The target was a DUF1059 domain-containing protein from Methanosarcinales.

Target sequence: MKIVKCSDLGFKCNFMAAGNELEEVEKDIFDHIEKEHKEELDKMSEDDIDHLKHRVSTLLGRSCGCGALHTDDL

Starting minibinder sequence: SIKRIAREVLREFGIHRYEIEIIEDSKHSIRIRIDLLNENGRTLMTLVILFSKKMSSREIRAGFRIVIGMAKAEQEANN

All structures and effects on binding were computed predictions rather than measurements.

## Mutant 1: L50K

Against the starting design, L50K was predicted to leave binding about the same. Binder L50, on strand 3, formed a backbone hydrogen bond with target A18 and rested against target E24. Lysine kept both contacts and added a salt bridge to E24, whose benefit was perhaps offset by the cost of desolvating the charges. The starting design remained the running best.

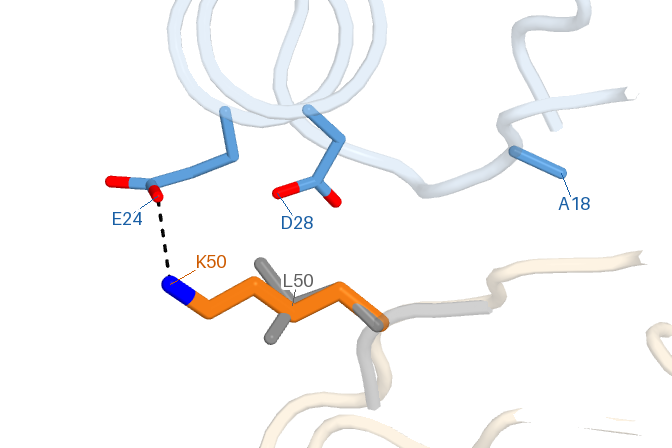
L50K beside target A18, E24 and D28, with the old side chain in gray, the new one in orange and target residues in blue. Throughout, dashed lines are the polar contacts of just the one model drawn; the text goes by what most predictions agree on, which may be fewer bonds.

## Mutant 2: R31Y

Carrying R31Y, the modelled complex appeared far less stable than the running best. From strand 2, binder R31 had formed salt bridges with E24 and D28 on a target helix. With tyrosine, the binder could not be placed reliably, suggesting that a neutral ring was a poor substitute for positive charge at this acidic patch.

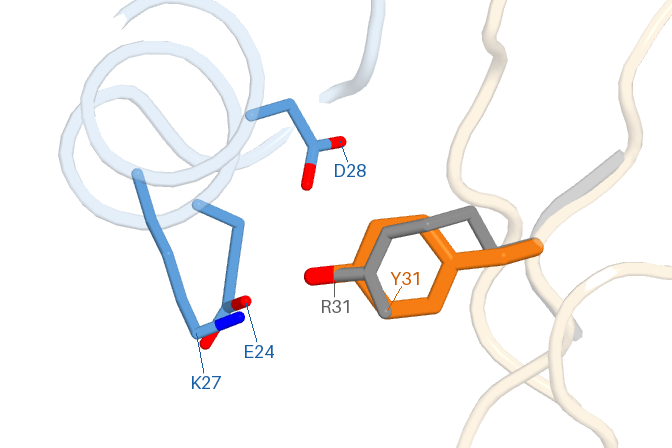
R31Y laid onto the earlier design's pose, with target E24, K27 and D28.

## Mutant 3: S29R

When S29R was made, predicted binding to the target went up. The serine, on binder strand 2, had made no consistent contact, whereas arginine lay against target E24 and formed salt bridges with both E21 and E24. Its length and charge probably let the binder use more of the acidic patch. This mutant became the running best.

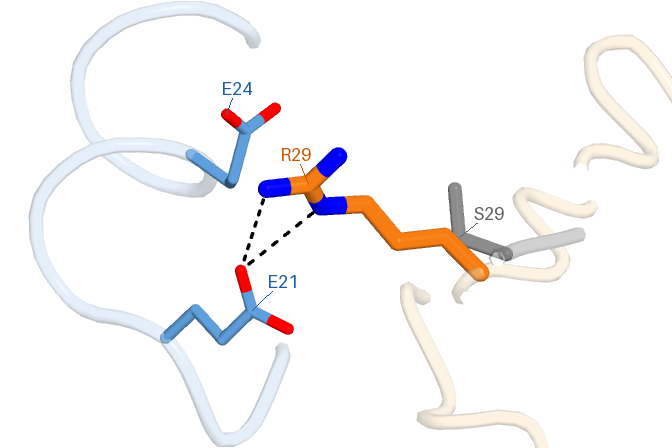
S29R with target E21 and E24.

## Mutant 4: L44Q

Against the new running best, L44Q was predicted to make little difference, and it was not kept. Leucine and glutamine at this position on binder strand 3 both made a backbone hydrogen bond to target N14, an interaction that apparently depended little on the side chain.

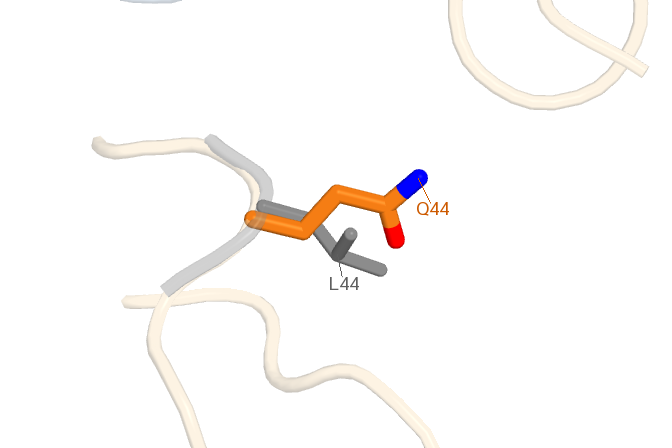
L44Q, with no target residue near enough to be drawn.

## Mutant 5: L47I

With L47I, the computed complex appeared about as stable as the running best. Binder L47, on strand 3, had sat against target M16, which isoleucine only grazed. Elsewhere, target M1 traded its contact with binder I66 for one with binder F51. A similarly sized aliphatic residue seemed tolerable, but leucine was retained.

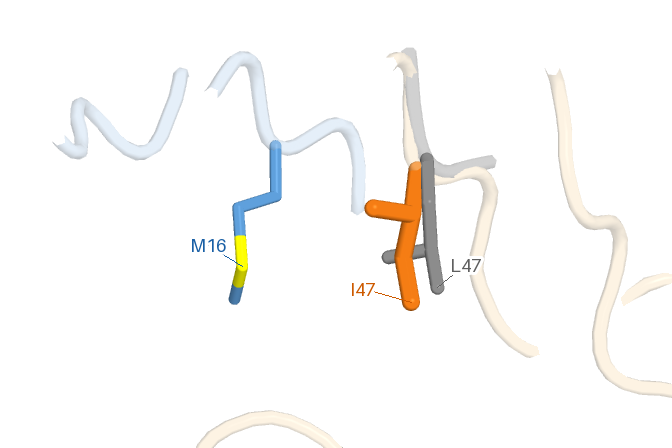
L47I next to target M16.

## Mutant 6: I49R

On introducing I49R, predicted binding fell sharply. Binder I49, on strand 3, had made a nonpolar contact with target A18, and the arginine mutant yielded no dependable bound arrangement. A long, charged side chain probably suited this hydrophobic part of the target strand poorly.

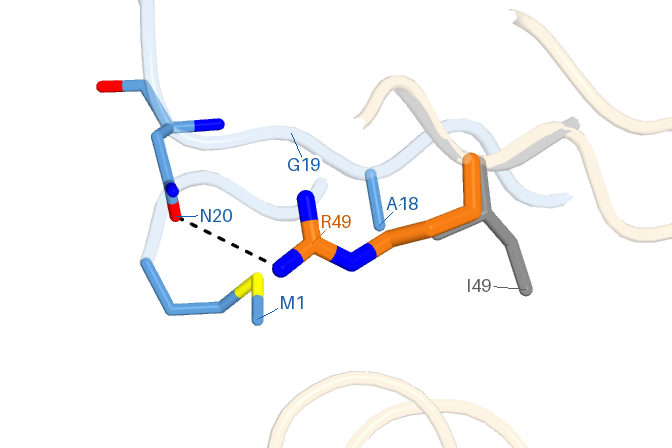
I49R among target M1, A18, G19 and N20.

## Mutant 7: V48T

Relative to the running best, V48T was predicted to give a far poorer binder. Binder V48, on strand 3, touched target F15 and D28 while its backbone paired with target M16 and A18. Threonine kept all but the D28 contact; binder R29 also lost its packing against target E24, as did binder L50 against target E21. Since threonine resembles valine in shape, the likely cause was a polar hydroxyl replacing a methyl group near the F15 ring.

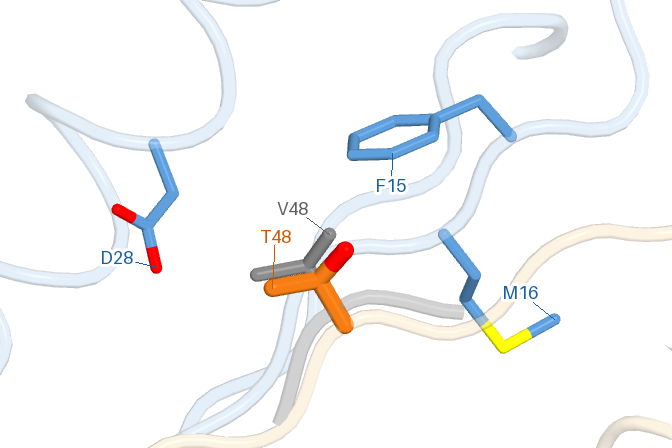
V48T with target F15, M16 and D28.

## Mutant 8: I49W

Carrying I49W, the modelled complex appeared less stable than the running best. Tryptophan preserved the contact with target A18 and also reached target M1. However, the salt bridges from binder R29 to target E21 and from binder R31 to target E24 disappeared, and binder L50 no longer met E21. The bulky ring may have shifted the binder at the expense of the acidic patch.

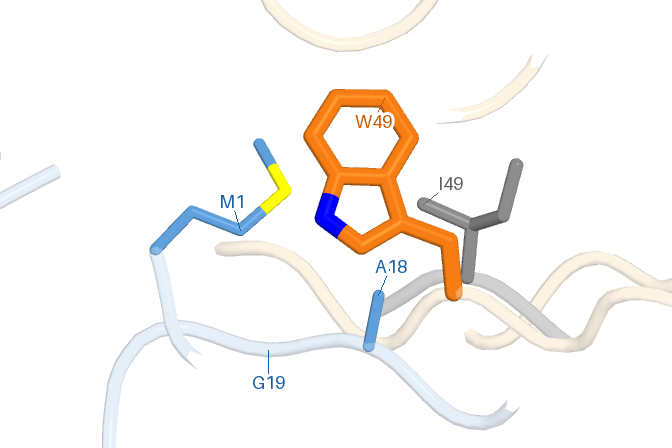
I49W with target M1, A18 and G19, the old binder laid onto the new pose.

## Mutant 9: V48L

When V48L was made, predicted binding rose. Leucine had the same target partners as valine: F15 and D28 for packing, and M16 and A18 through the backbone. The contacts alone therefore did not explain the gain, although the longer hydrophobic side chain may have filled the space beside F15 better. The swap joined S29R in the running best.

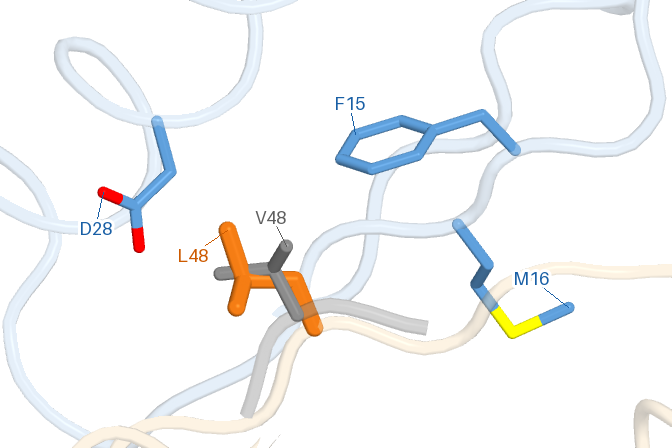
V48L beside target F15, M16 and D28.

## Mutant 10: V67K

Against the running best, V67K was predicted to leave a much poorer binder. Binder V67, on helix 2, had nestled against target M1 and A18. With lysine there, no trustworthy placement of the binder emerged, plausibly because these nonpolar side chains could not compensate for burying a charge.

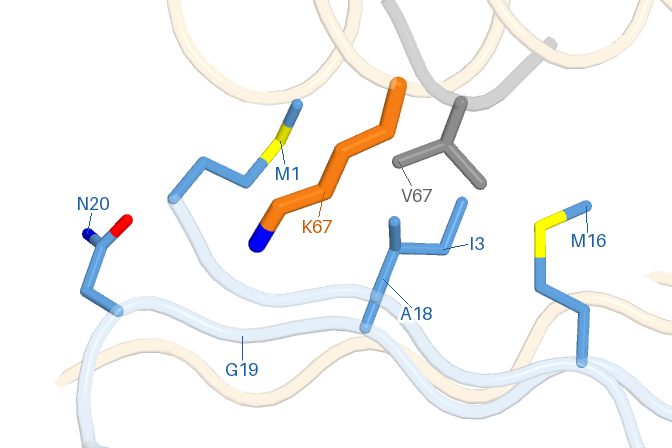
V67K among target M1, I3, M16, A18, G19 and N20.

## Mutant 11: E74L

With E74L, the predicted complex appeared about as stable as the running best, which stayed unchanged. Binder E74, on helix 2, had leaned on target K5 and formed a salt bridge with it. Leucine merely brushed target K5 and M16, and binder M55 lost contact with target N20. The salt bridge thus seemed dispensable.

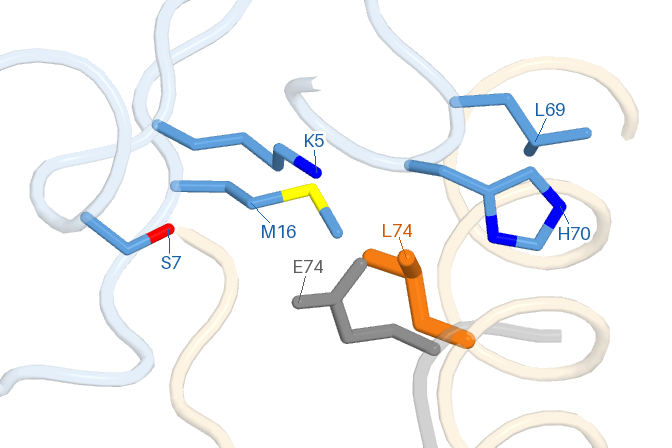
E74L with target K5, S7, M16, L69 and H70.

## Mutant 12: L48I

Once L48I was introduced, predicted binding went down. Isoleucine still touched target F15 and D28 and kept the backbone bonds to target M16 and A18. Binder M55 parted from target N20, but that had also happened without penalty in E74L. Shape was a likelier explanation, as isoleucine, like valine, branches close to the backbone and may have fitted less well than leucine.

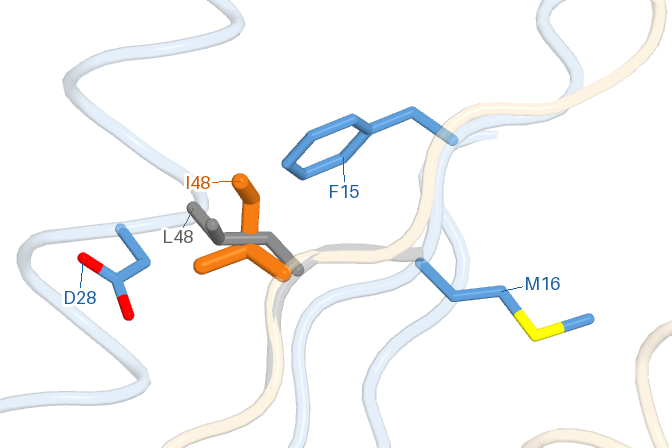
L48I alongside target F15, M16 and D28.

## Mutant 13: R31L

Compared with the running best, R31L was predicted to produce a far weaker binder. Leucine gave up the salt bridges to target E24 and D28 and scarcely reached D28. Binder R29 also lost its bridge to target E21 and its packing against E24, while binder M55 left target N20. Together with R31Y, this pointed to a need for positive charge at binder position 31.

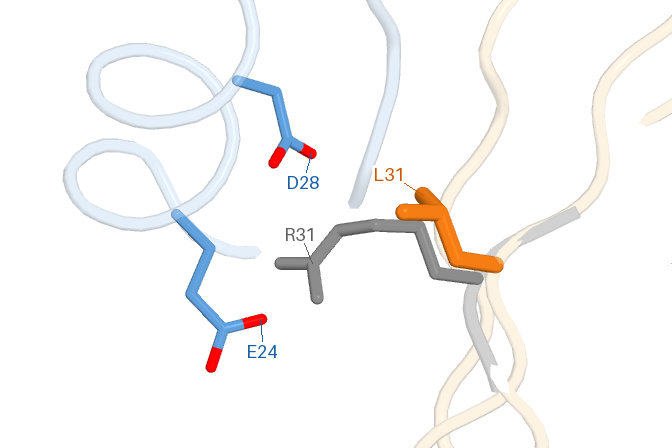
R31L with target E24 and D28.

## Mutant 14: L44K

Carrying L44K, the modelled complex appeared roughly as stable as the running best, and the swap was set aside. The backbone hydrogen bond to target N14 persisted, as it had with glutamine, suggesting that this binder position accepted nonpolar, polar and positively charged residues alike.

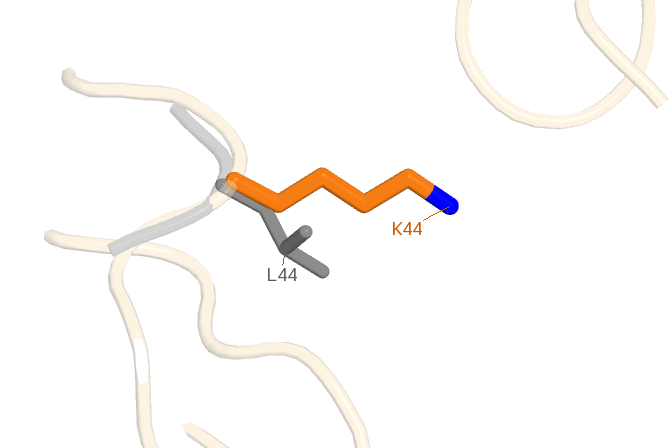
L44K, with no target residue close enough to show.

## Mutant 15: L47Y

When L47Y was made, expected binding dropped steeply. Tyrosine kept only a glancing contact with target M16, and binder V67 lost touch with target A18. Because isoleucine had loosened the M16 contact harmlessly, the larger ring may have done its damage by disturbing how binder helix 2 met the target.

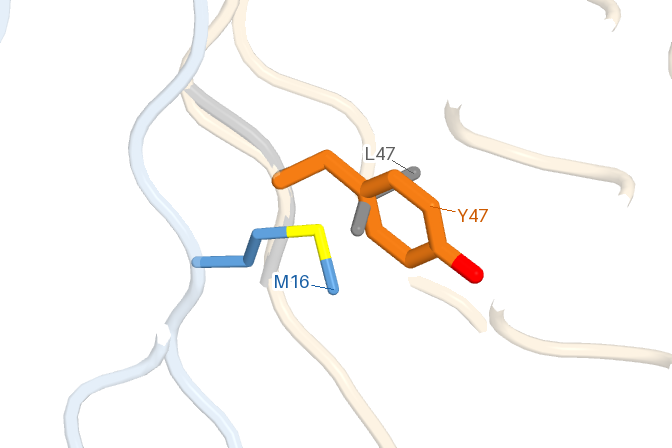
L47Y beside target M16.

## Mutant 16: M45Q

Against the running best, M45Q was predicted to leave binding essentially unchanged, and it was not adopted. Glutamine, on binder strand 3, lay against target N14 as methionine had, a reasonable match for that polar loop residue. Binder T46 lost its backbone hydrogen bond to N14 at no evident net cost.

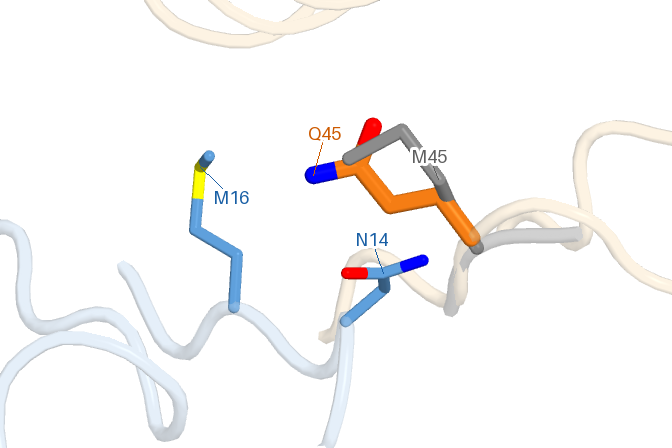
M45Q with target N14 and M16.

## Mutant 17: L48Y

With L48Y, the computed complex appeared about as stable as the running best, so leucine stayed. Tyrosine maintained the packing with target F15 and D28 and the backbone pairing with target M16 and A18. Unlike threonine, it carries its hydroxyl beyond a large nonpolar ring, which probably still suited F15.

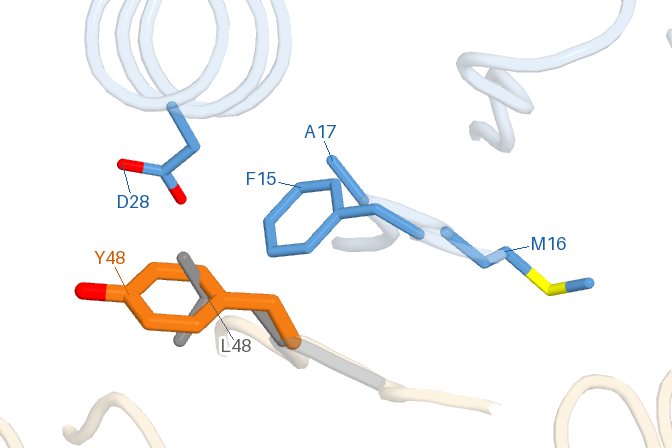
L48Y among target F15, M16, A17 and D28.

## Mutant 18: I66M

When I66M was made in binder helix 2, predicted binding stayed about level. Methionine kept the contact with target M1 and added target I3. Binder F51 and V67 gained contacts with M1 and I3 respectively, while binder M55 lost target N20. The extra nonpolar packing brought no clear advantage, and the swap was not carried forward.

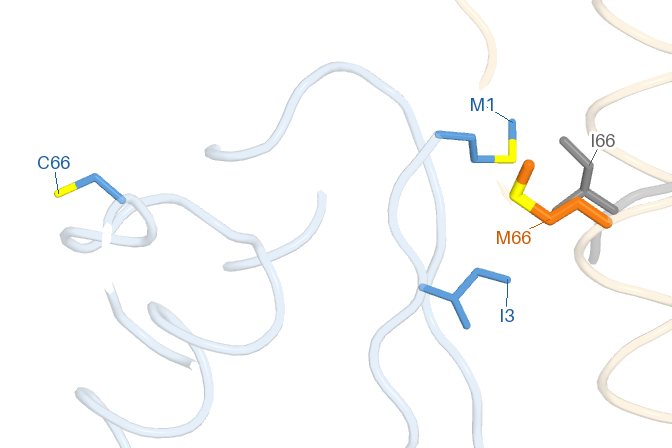
I66M with target M1, I3 and C66.

## The final design and the target's preferences

The best design overall was S29R/V48L, which had a confidently modelled interface and was predicted to bind far better than the start.

Final sequence: SIKRIAREVLREFGIHRYEIEIIEDSKHRIRIRIDLLNENGRTLMTLLILFSKKMSSREIRAGFRIVIGMAKAEQEANN

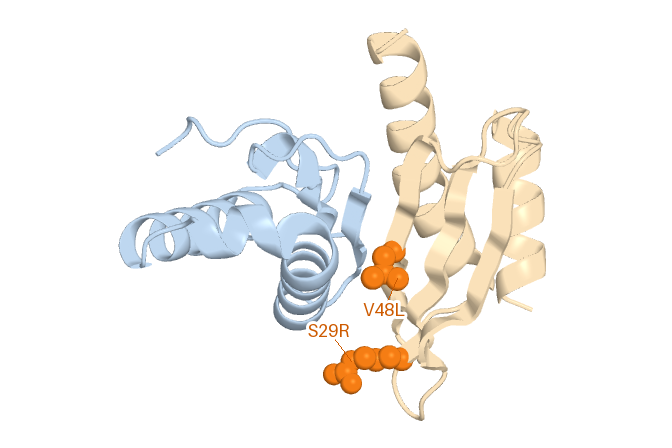
The final complex, with the target in pale blue, the binder in pale orange and the S29R/V48L side chains as orange spheres.

The predictions favored a binder that paired its strand 3 with the target backbone, joining binder positions 46, 48 and 50 to target N14, M16 and A18. At binder position 48, beside target F15, leucine or tyrosine served best; valine and isoleucine did less well, and threonine did far worse than valine. Arginines at binder positions 29 and 31 complemented the target's acidic E21, E24 and D28, and both neutral replacements of R31 were heavily penalized.

The target's nonpolar M1, I3, M16 and A18 were met by moderately sized hydrophobic residues at binder positions 47, 66, 67 and 70. Around this surface, the predictions argued against positive charge at binder positions 49 and 67 and bulky aromatics at 47 and 49. Binder positions 44, 45, 50, 66 and 74 tolerated the swaps tried, and an added contact was no guarantee of improvement. Overall, the models favored an intact strand pairing, with arginines facing the acidic patch and compact nonpolar side chains facing the hydrophobic one.